# A helical minibinder for a Chlorovirus deaminase

The starting design is an 87-residue minibinder that lays its third and fourth helices against a CMP/dCMP-type deaminase domain-containing protein from Chlorovirus. All structures and binding effects described here are computed, not measured.

Target sequence: MSKAEKFYSLACYHAQLFSKDPNTKVAALVIDNNNNIASVGYNGLPRGFEETSDRWEKPMKYNYVVHAEANAIATAARNGVRLDGCSIITTLFPCKECSKLIIQSGIRKVITSKPCKDSSWLESFSFSNEMFDECGIEVEYL

Starting design: GPSMAERAADELISRLRAGEFRRPSDVRRAAQRAVAELRAAGLEEDAIILDAAVRMVLMMFSERPLTDEQRRIIDLMLQHLSEVLRQ

Structure prediction before any mutation:
């Protein structure tokens, strides 16, 4: 297994251990240039927000859920950790909103799973890929 | 070689799977030793992966008592890690 595959596997375990999303459990690992973990995130409700079953139910959960990538980036900010030049490993391809955060944080490389060929994902992937390509973000599929 | 460093990593994983650690500080100390031995042996990638996996175990200490599902997932992760480090 490659190093990227090993980190991806750990991210998958992280999602299963910590995410409370009943439908989709996602994690993100931000890795620095020395291959140390700079930050970790999973999808969840905001810190301090009461966990209730109705807040996890569709469609209401989409108003509250923070994506794994956003949590990893925000956690780095809370801890004063610089992400410039880092790589991010995500267990699902980042949506267009998280792609904006990835770019703005200074992350230079995205390592992720190949996206499913689903029409609902194609539009979001298209915007993410356009921004990554134009901004010089490297994308590696596992 | 397979090697004091590799045996130290395997011993740590075995002890984690057996639930031998009572306190997070004991896990941290044992992990620091095993990671350092891997690095000293030139096994930097293995050291990085072991360190990352141990950090996840340490995060689970705040979730005690663990659910049966969490116990199963941690055990699967540790089993997989042992296989990966053996190559």
């Amino acid at each position: 297994m490659s190093k990227a595959e090993k980190f991806y596997s750990l991210a998958c375990y992280h999602a299963q251990l910590f995410s409370k999303d009943p439908n989709t459990k996602v994690a993100a690992l931000v890795i620095d240039n020395n291959n140390n973990i700079a930050s970790v995130g999973y999808n969840g409700l905001p810190r301090g927000f009461e966990e209730t079953s109705d807040r996890w139910e569709k469609p209401m959960k989409y108003n509250y859920v923070v994506h794994a990538e956003a949590n990893a980036i925000a956690t780095a900010a809370r801890n004063g950790v610089r992400l410039d030049g880092c790589s991010i490993i995500t267990t699902l391809f980042p949506c267009k909103e998280c792609s904006k955060l990835i770019i703005q944080s200074g992350i230079r490389k995205v390592i992720t799973s190949k996206p499913c060929k689903d029409s609902s994902w194609l539009e979001s992937f298209s915007f993410s890929n356009e921004m990554f390509d134009e901004c010089g973000i490297e994308v590696e599929y596992l | 070689g397979p090697s004091m460093a590799e045996r130290a990593a395997d011993e740590l994983i075995s002890r984690l799977r057996a639930g031998e650690f009572r306190r997070p500080s004991d896990v941290r100390r044992a992990a620091q030793r095993a990671v350092a031995e891997l690095r000293a042996a030139g096994l930097e990638e293995d050291a990085i992966i072991l360190d990352a996996a141990v950090r996840m175990v340490l995060m689970m200490f705040s979730e005690r008592p663990l659910t049966d599902e969490q116990r199963r997932i941690i055990d699967l992760m540790l089993q997989h890690l042992s296989e990966v480090l053996r190559q």

Binder helix 3 runs along a largely hydrophobic surface, from target F7 and I37 past L10 to F18, with binder E45 forming a salt bridge to target K6. Helix 4 lies alongside, placing M77 and H80 against target Y13. Each variant is compared with the parent sequence, the best design so far.

## The two contact helices

The first variant carries D46->P, early in helix 3, where the aspartate only grazes target K6. The predicted binding outcome, relative to the parent sequence, is a gain. Proline makes no lasting target contact, but binder E63 now meets target F18 and binder Q70 hydrogen-bonds to the backbone of target L17, while binder H80 loses its bond to target S9. Proline may help by stiffening the start of the helix. The substitution is carried forward.

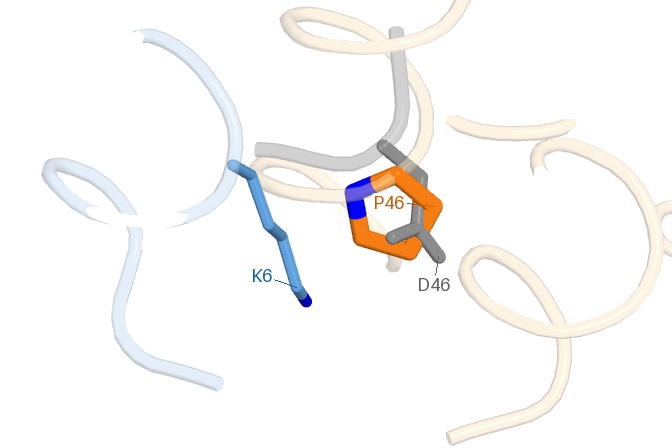
D46->P near target K6, with the old side chain gray, the new one orange and target residues blue. Each close-up shows one of several predicted models, with close polar atoms joined by dashes; the discussion ignores those that don't recur across predictions.

The next variant combines R55->F, M56->I and H80->V. In the parent, R55 rests on target I37, M56 covers target L10 and H14, and H80 hydrogen-bonds to target Y13. With these installed, the binder is predicted to be far inferior. No reliable bound arrangement emerges. Valine cannot keep the hydrogen bond, but any of the three changes could be responsible.

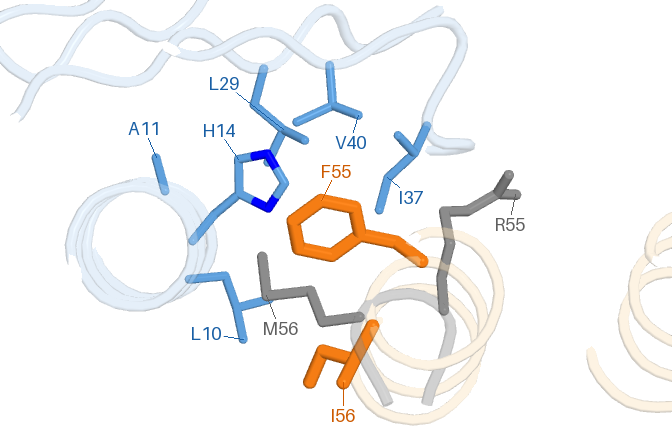
R55->F and M56->I beside target L10, H14 and I37.

A52->L, M56->K and V84->Y alter residues that touch target F7 and I37, L10 and H14, and K6, respectively. Predicted affinity goes sharply down, and the binder's placement becomes uncertain. Burying a lysine charge and crowding the alanine site are both plausible causes.

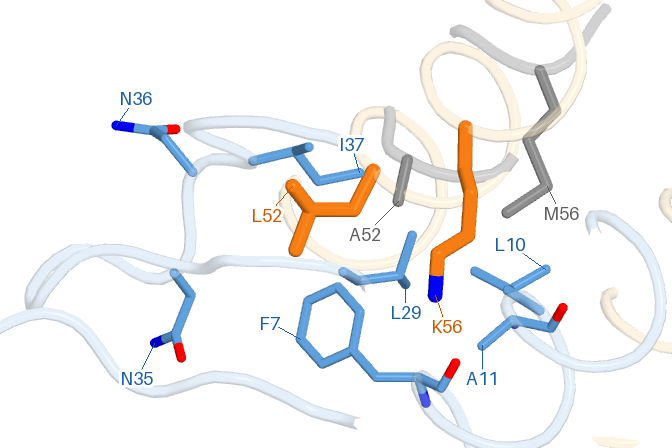
M56->K and A52->L, laid onto the earlier design's pose, near target F7, L10 and I37.

E63->M, H80->K and Q87->E change a loop contact with target F18, the hydrogen bond to target Y13, and a terminal residue that brushes target M1. Against the parent sequence, the computed outcome is a loss. M63 still meets target F18, and E87 gains a salt bridge to target K6 and a hydrogen bond to the M1 backbone. However, K80 scarcely reaches target Y13, which may outweigh those additions.

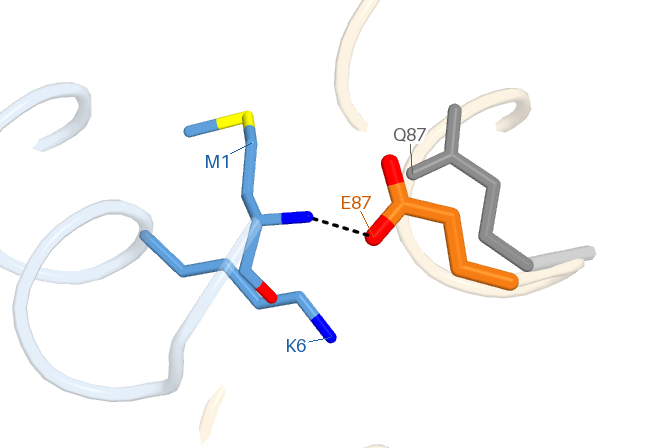
Q87->E with target M1 and K6.

In helix 3, E45->D shortens the partner of target K6, A52->V enlarges the residue facing target F7 and I37, and R55->E reverses a charge beside I37. The resulting binder is expected to be much weaker. It has no dependable pose, so a strained salt bridge and crowding by valine are only possibilities.

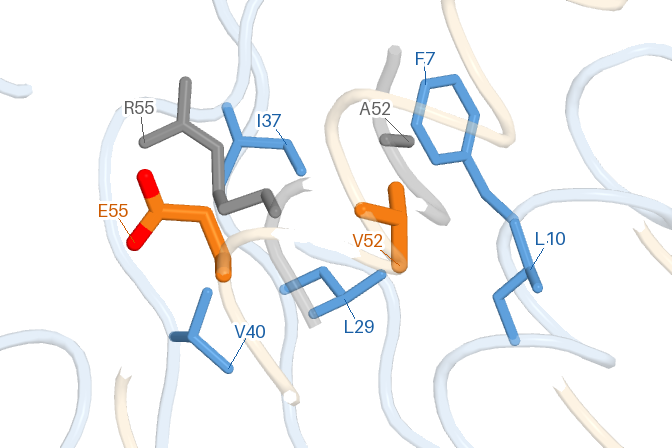
A52->V and R55->E near target F7, I37 and V40.

M77->A trims a helix 4 side chain that lies on target L10 and Y13. Computed affinity falls steeply, with no convincing docked structure. Because this substitution stands alone, it suggests that the site needs substantial nonpolar bulk.

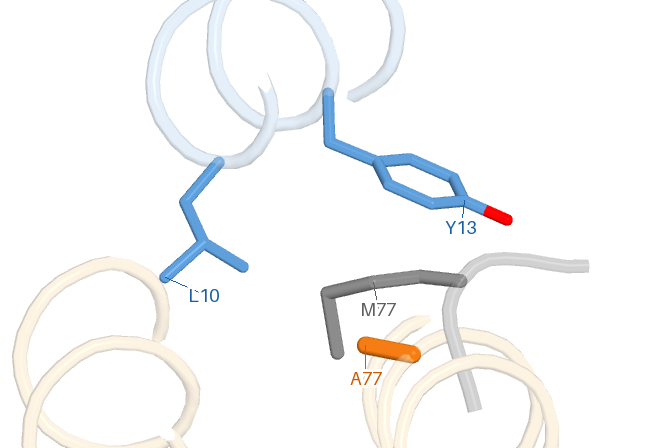
M77->A opposite target L10 and Y13.

## The surface around target H14

E11->D, M60->Q and Q87->N are made together. Binder E11 lies away from the interface, M60 touches target L17 and F18, and Q87 skims target M1. The predicted outcome is a large gain over the parent sequence.

Q60 lies against target H14, F18 and Y42, while D11 and N87 make little or no contact. Binder A53, V57 and M59 gain contacts with target L10, F18 and V40, respectively. Binder R55, M59 and E63 release target I37, H14 and F18. Glutamine's amide may suit the partly polar histidine and tyrosine rings, although its contribution is not isolated. All three substitutions enter the parent sequence.

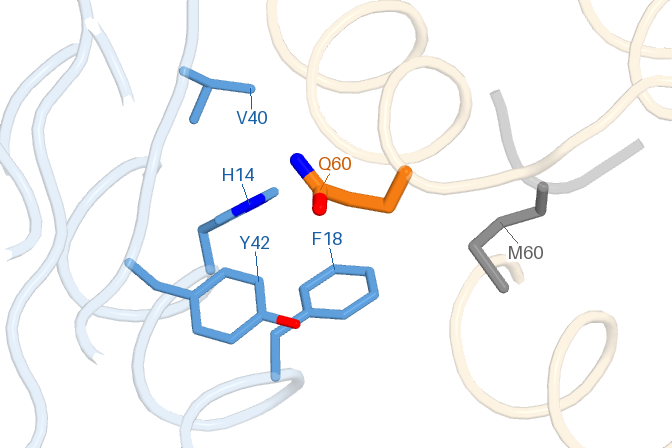
M60->Q among target H14, F18 and Y42, with the old binder laid onto the new pose.

A53->V, L76->M and M77->Q come next. In the new parent, A53 faces target L10, L76 and M77 share target Y13 and L17, and M77 also reaches H14. With these changes, the modelled binder is far poorer and cannot be placed reliably. A polar residue at 77 would remove nonpolar packing, as alanine presumably does, though the other changes may contribute.

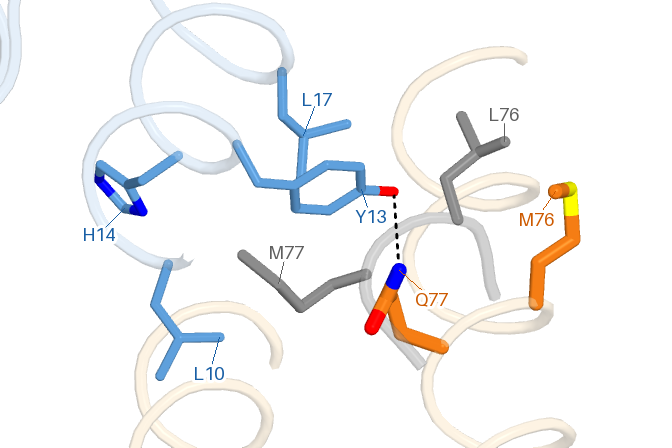
M77->Q and L76->M beside target Y13, H14 and L17.

M56->L alone replaces the helix 3 methionine lying on target L10, H14 and L29. Predicted affinity drops markedly. Leucine keeps those partners and adds target I37 and V40, while binder Q60 leaves target Y42. These contacts do not readily explain so large a loss. Perhaps flexible, unbranched methionine fits where a branched side chain causes strain.

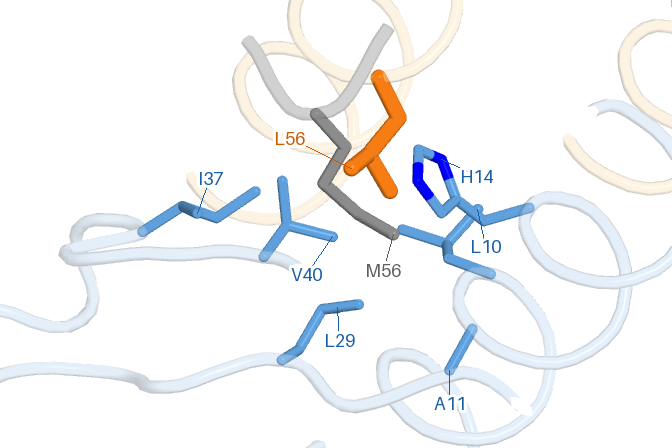
M56->L surrounded by target L10, H14, L29, I37 and V40.

## Helix 3 and the target's strands

A52->D, V57->K and M59->Q replace residues that contact target F7 and I37, F18, and I37 and V40, respectively. The computed result is a large loss against the parent sequence. No trustworthy complex is obtained, plausibly because charged and polar groups must shed water to meet these hydrophobic partners.

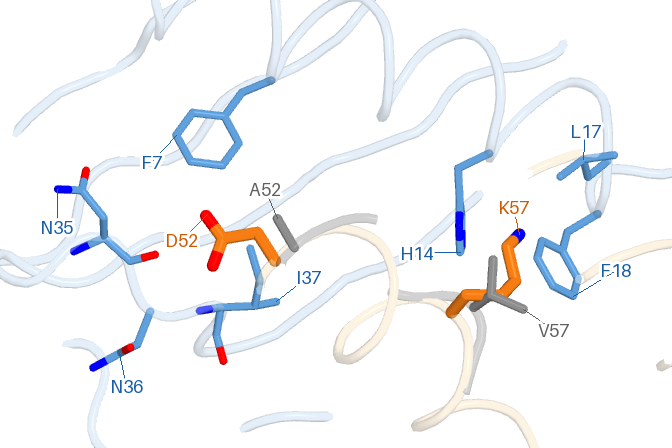
A52->D and V57->K, laid onto the earlier design's pose, near target F7, F18 and I37.

Another variant joins E45->K, at the salt bridge to target K6, with I49->D, against target K6 and F7, and M56->L, over target L10, H14 and L29. So modified, the binder is predicted to be much weaker, and its position is unresolved. Leucine is already costly alone, and charge repulsion and a buried aspartate may add to the penalty.

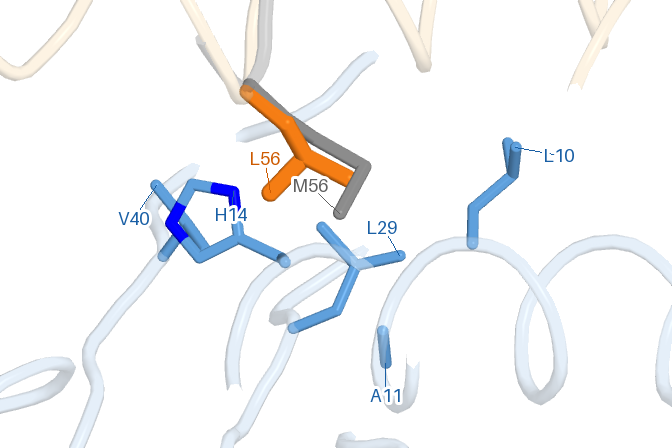
M56->L near target L10, H14 and L29, with the variant laid onto the earlier design's pose.

M59->F puts a ring where methionine meets target I37 and V40. Predicted affinity stays flat. Phenylalanine reaches target S39, V40 and T75, while binder R55 regains target I37. One set of contacts apparently substitutes for another, and the parent keeps methionine.

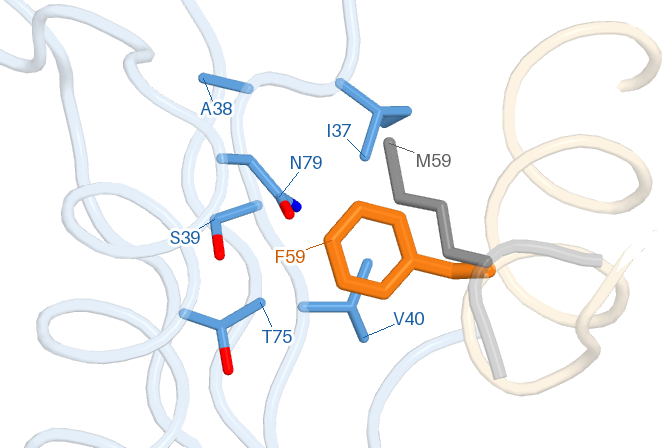
M59->F beside target I37, S39, V40 and T75.

## Along the target's first helix

L76->F enlarges a helix 4 residue resting on target Y13 and L17. Compared with the parent sequence, the predicted outcome is a wash. The ring keeps both partners, suggesting room for either hydrophobic shape. Binder M56 and M59 pick up target I37 and S39, while binder Q60 loses target Y42. Leucine stays.

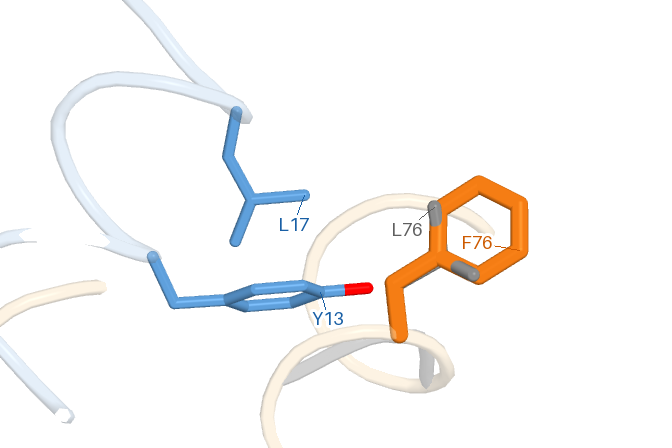
L76->F against target Y13 and L17.

N87->E adds a charge to the binder's last residue, which only brushes target M1 and K6. With glutamate installed, binding is expected to be about equivalent, and the change is not kept. E87 finds no stable partner, perhaps because the terminus is mobile. Binder Q60 again loses target Y42, so that contact appears dispensable.

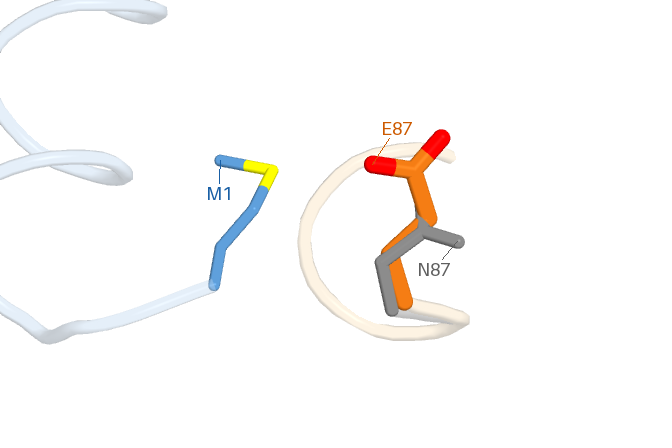
N87->E near target M1.

M77->F replaces the methionine touching target Y13, H14 and L17. Computed affinity holds level. The ring retains these partners and adds target L10. Binder Q60 hydrogen-bonds to target H14 and binder M59 reaches target S39, but binder L76 leaves target Y13. This supports a need for nonpolar bulk at 77 rather than for methionine itself. The parent is unchanged.

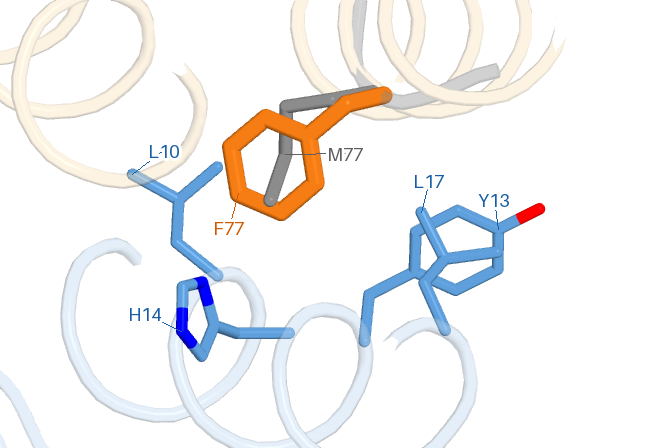
M77->F with target L10, Y13, H14 and L17.

P46->D restores aspartate at a position without steady contact, F61->Y alters a loop residue on target F18, and I73->T alters a helix 4 residue on target L17 and F18. The predicted outcome is neither gain nor loss, and none is adopted. Y61 and T73 keep their partners, while binder M59 gains target S39 and binder Q60 loses target Y42. Proline's earlier benefit may depend on context, or the other changes may offset its removal.

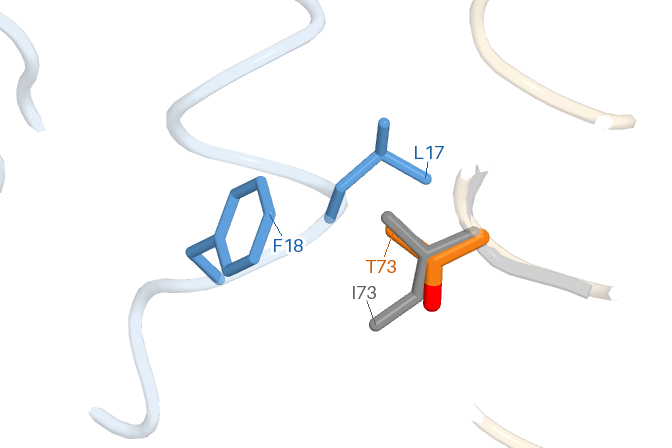
I73->T beside target L17 and F18.

M56->Y introduces an aromatic ring where binder helix 3 meets target L10, H14 and L29. With tyrosine in place, the binder is predicted to be far inferior. No credible pose results, consistent with a snug site that cannot accommodate a large, rigid side chain.

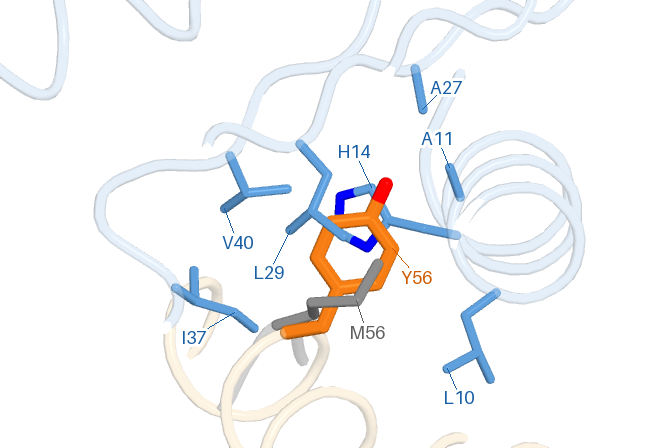
M56->Y among target L10, A11, H14 and L29.

## What this target wants from a binder

The best design carries E11->D, D46->P, M60->Q and Q87->N, and its predicted binding is far better than that of the starting design.

Final sequence: GPSMAERAADDLISRLRAGEFRRPSDVRRAAQRAVAELRAAGLEEPAIILDAAVRMVLMQFSERPLTDEQRRIIDLMLQHLSEVLRN

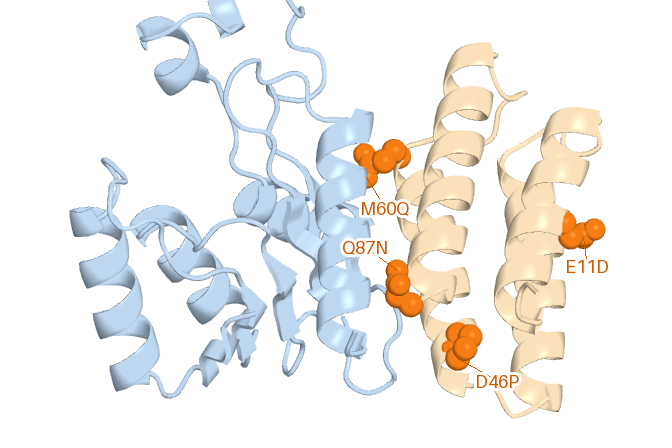
The final complex, with the target pale blue, the binder pale orange and side chains that differ from the start shown as orange spheres.

The predictions favor a hydrophobic core built around binder positions 56 and 77. Position 56 prefers methionine to either leucine or tyrosine against target L10, H14 and L29. Position 77 needs a large nonpolar side chain, either methionine or phenylalanine, beside target Y13. Binder positions 59 and 76 accept phenylalanine without clear benefit.

Evidence from combined substitutions is less direct. It favors small residues at binder 52 and 53, nonpolar ones at 49 and 57, E45 opposite target K6, H80 beside target S9 and Y13, and Q60 near target H14 and F18. Proline at binder 46 can help without steady target contact. The predictions argue against reshaping M56, shrinking M77, crowding the alanine sites or placing charges on the hydrophobic face.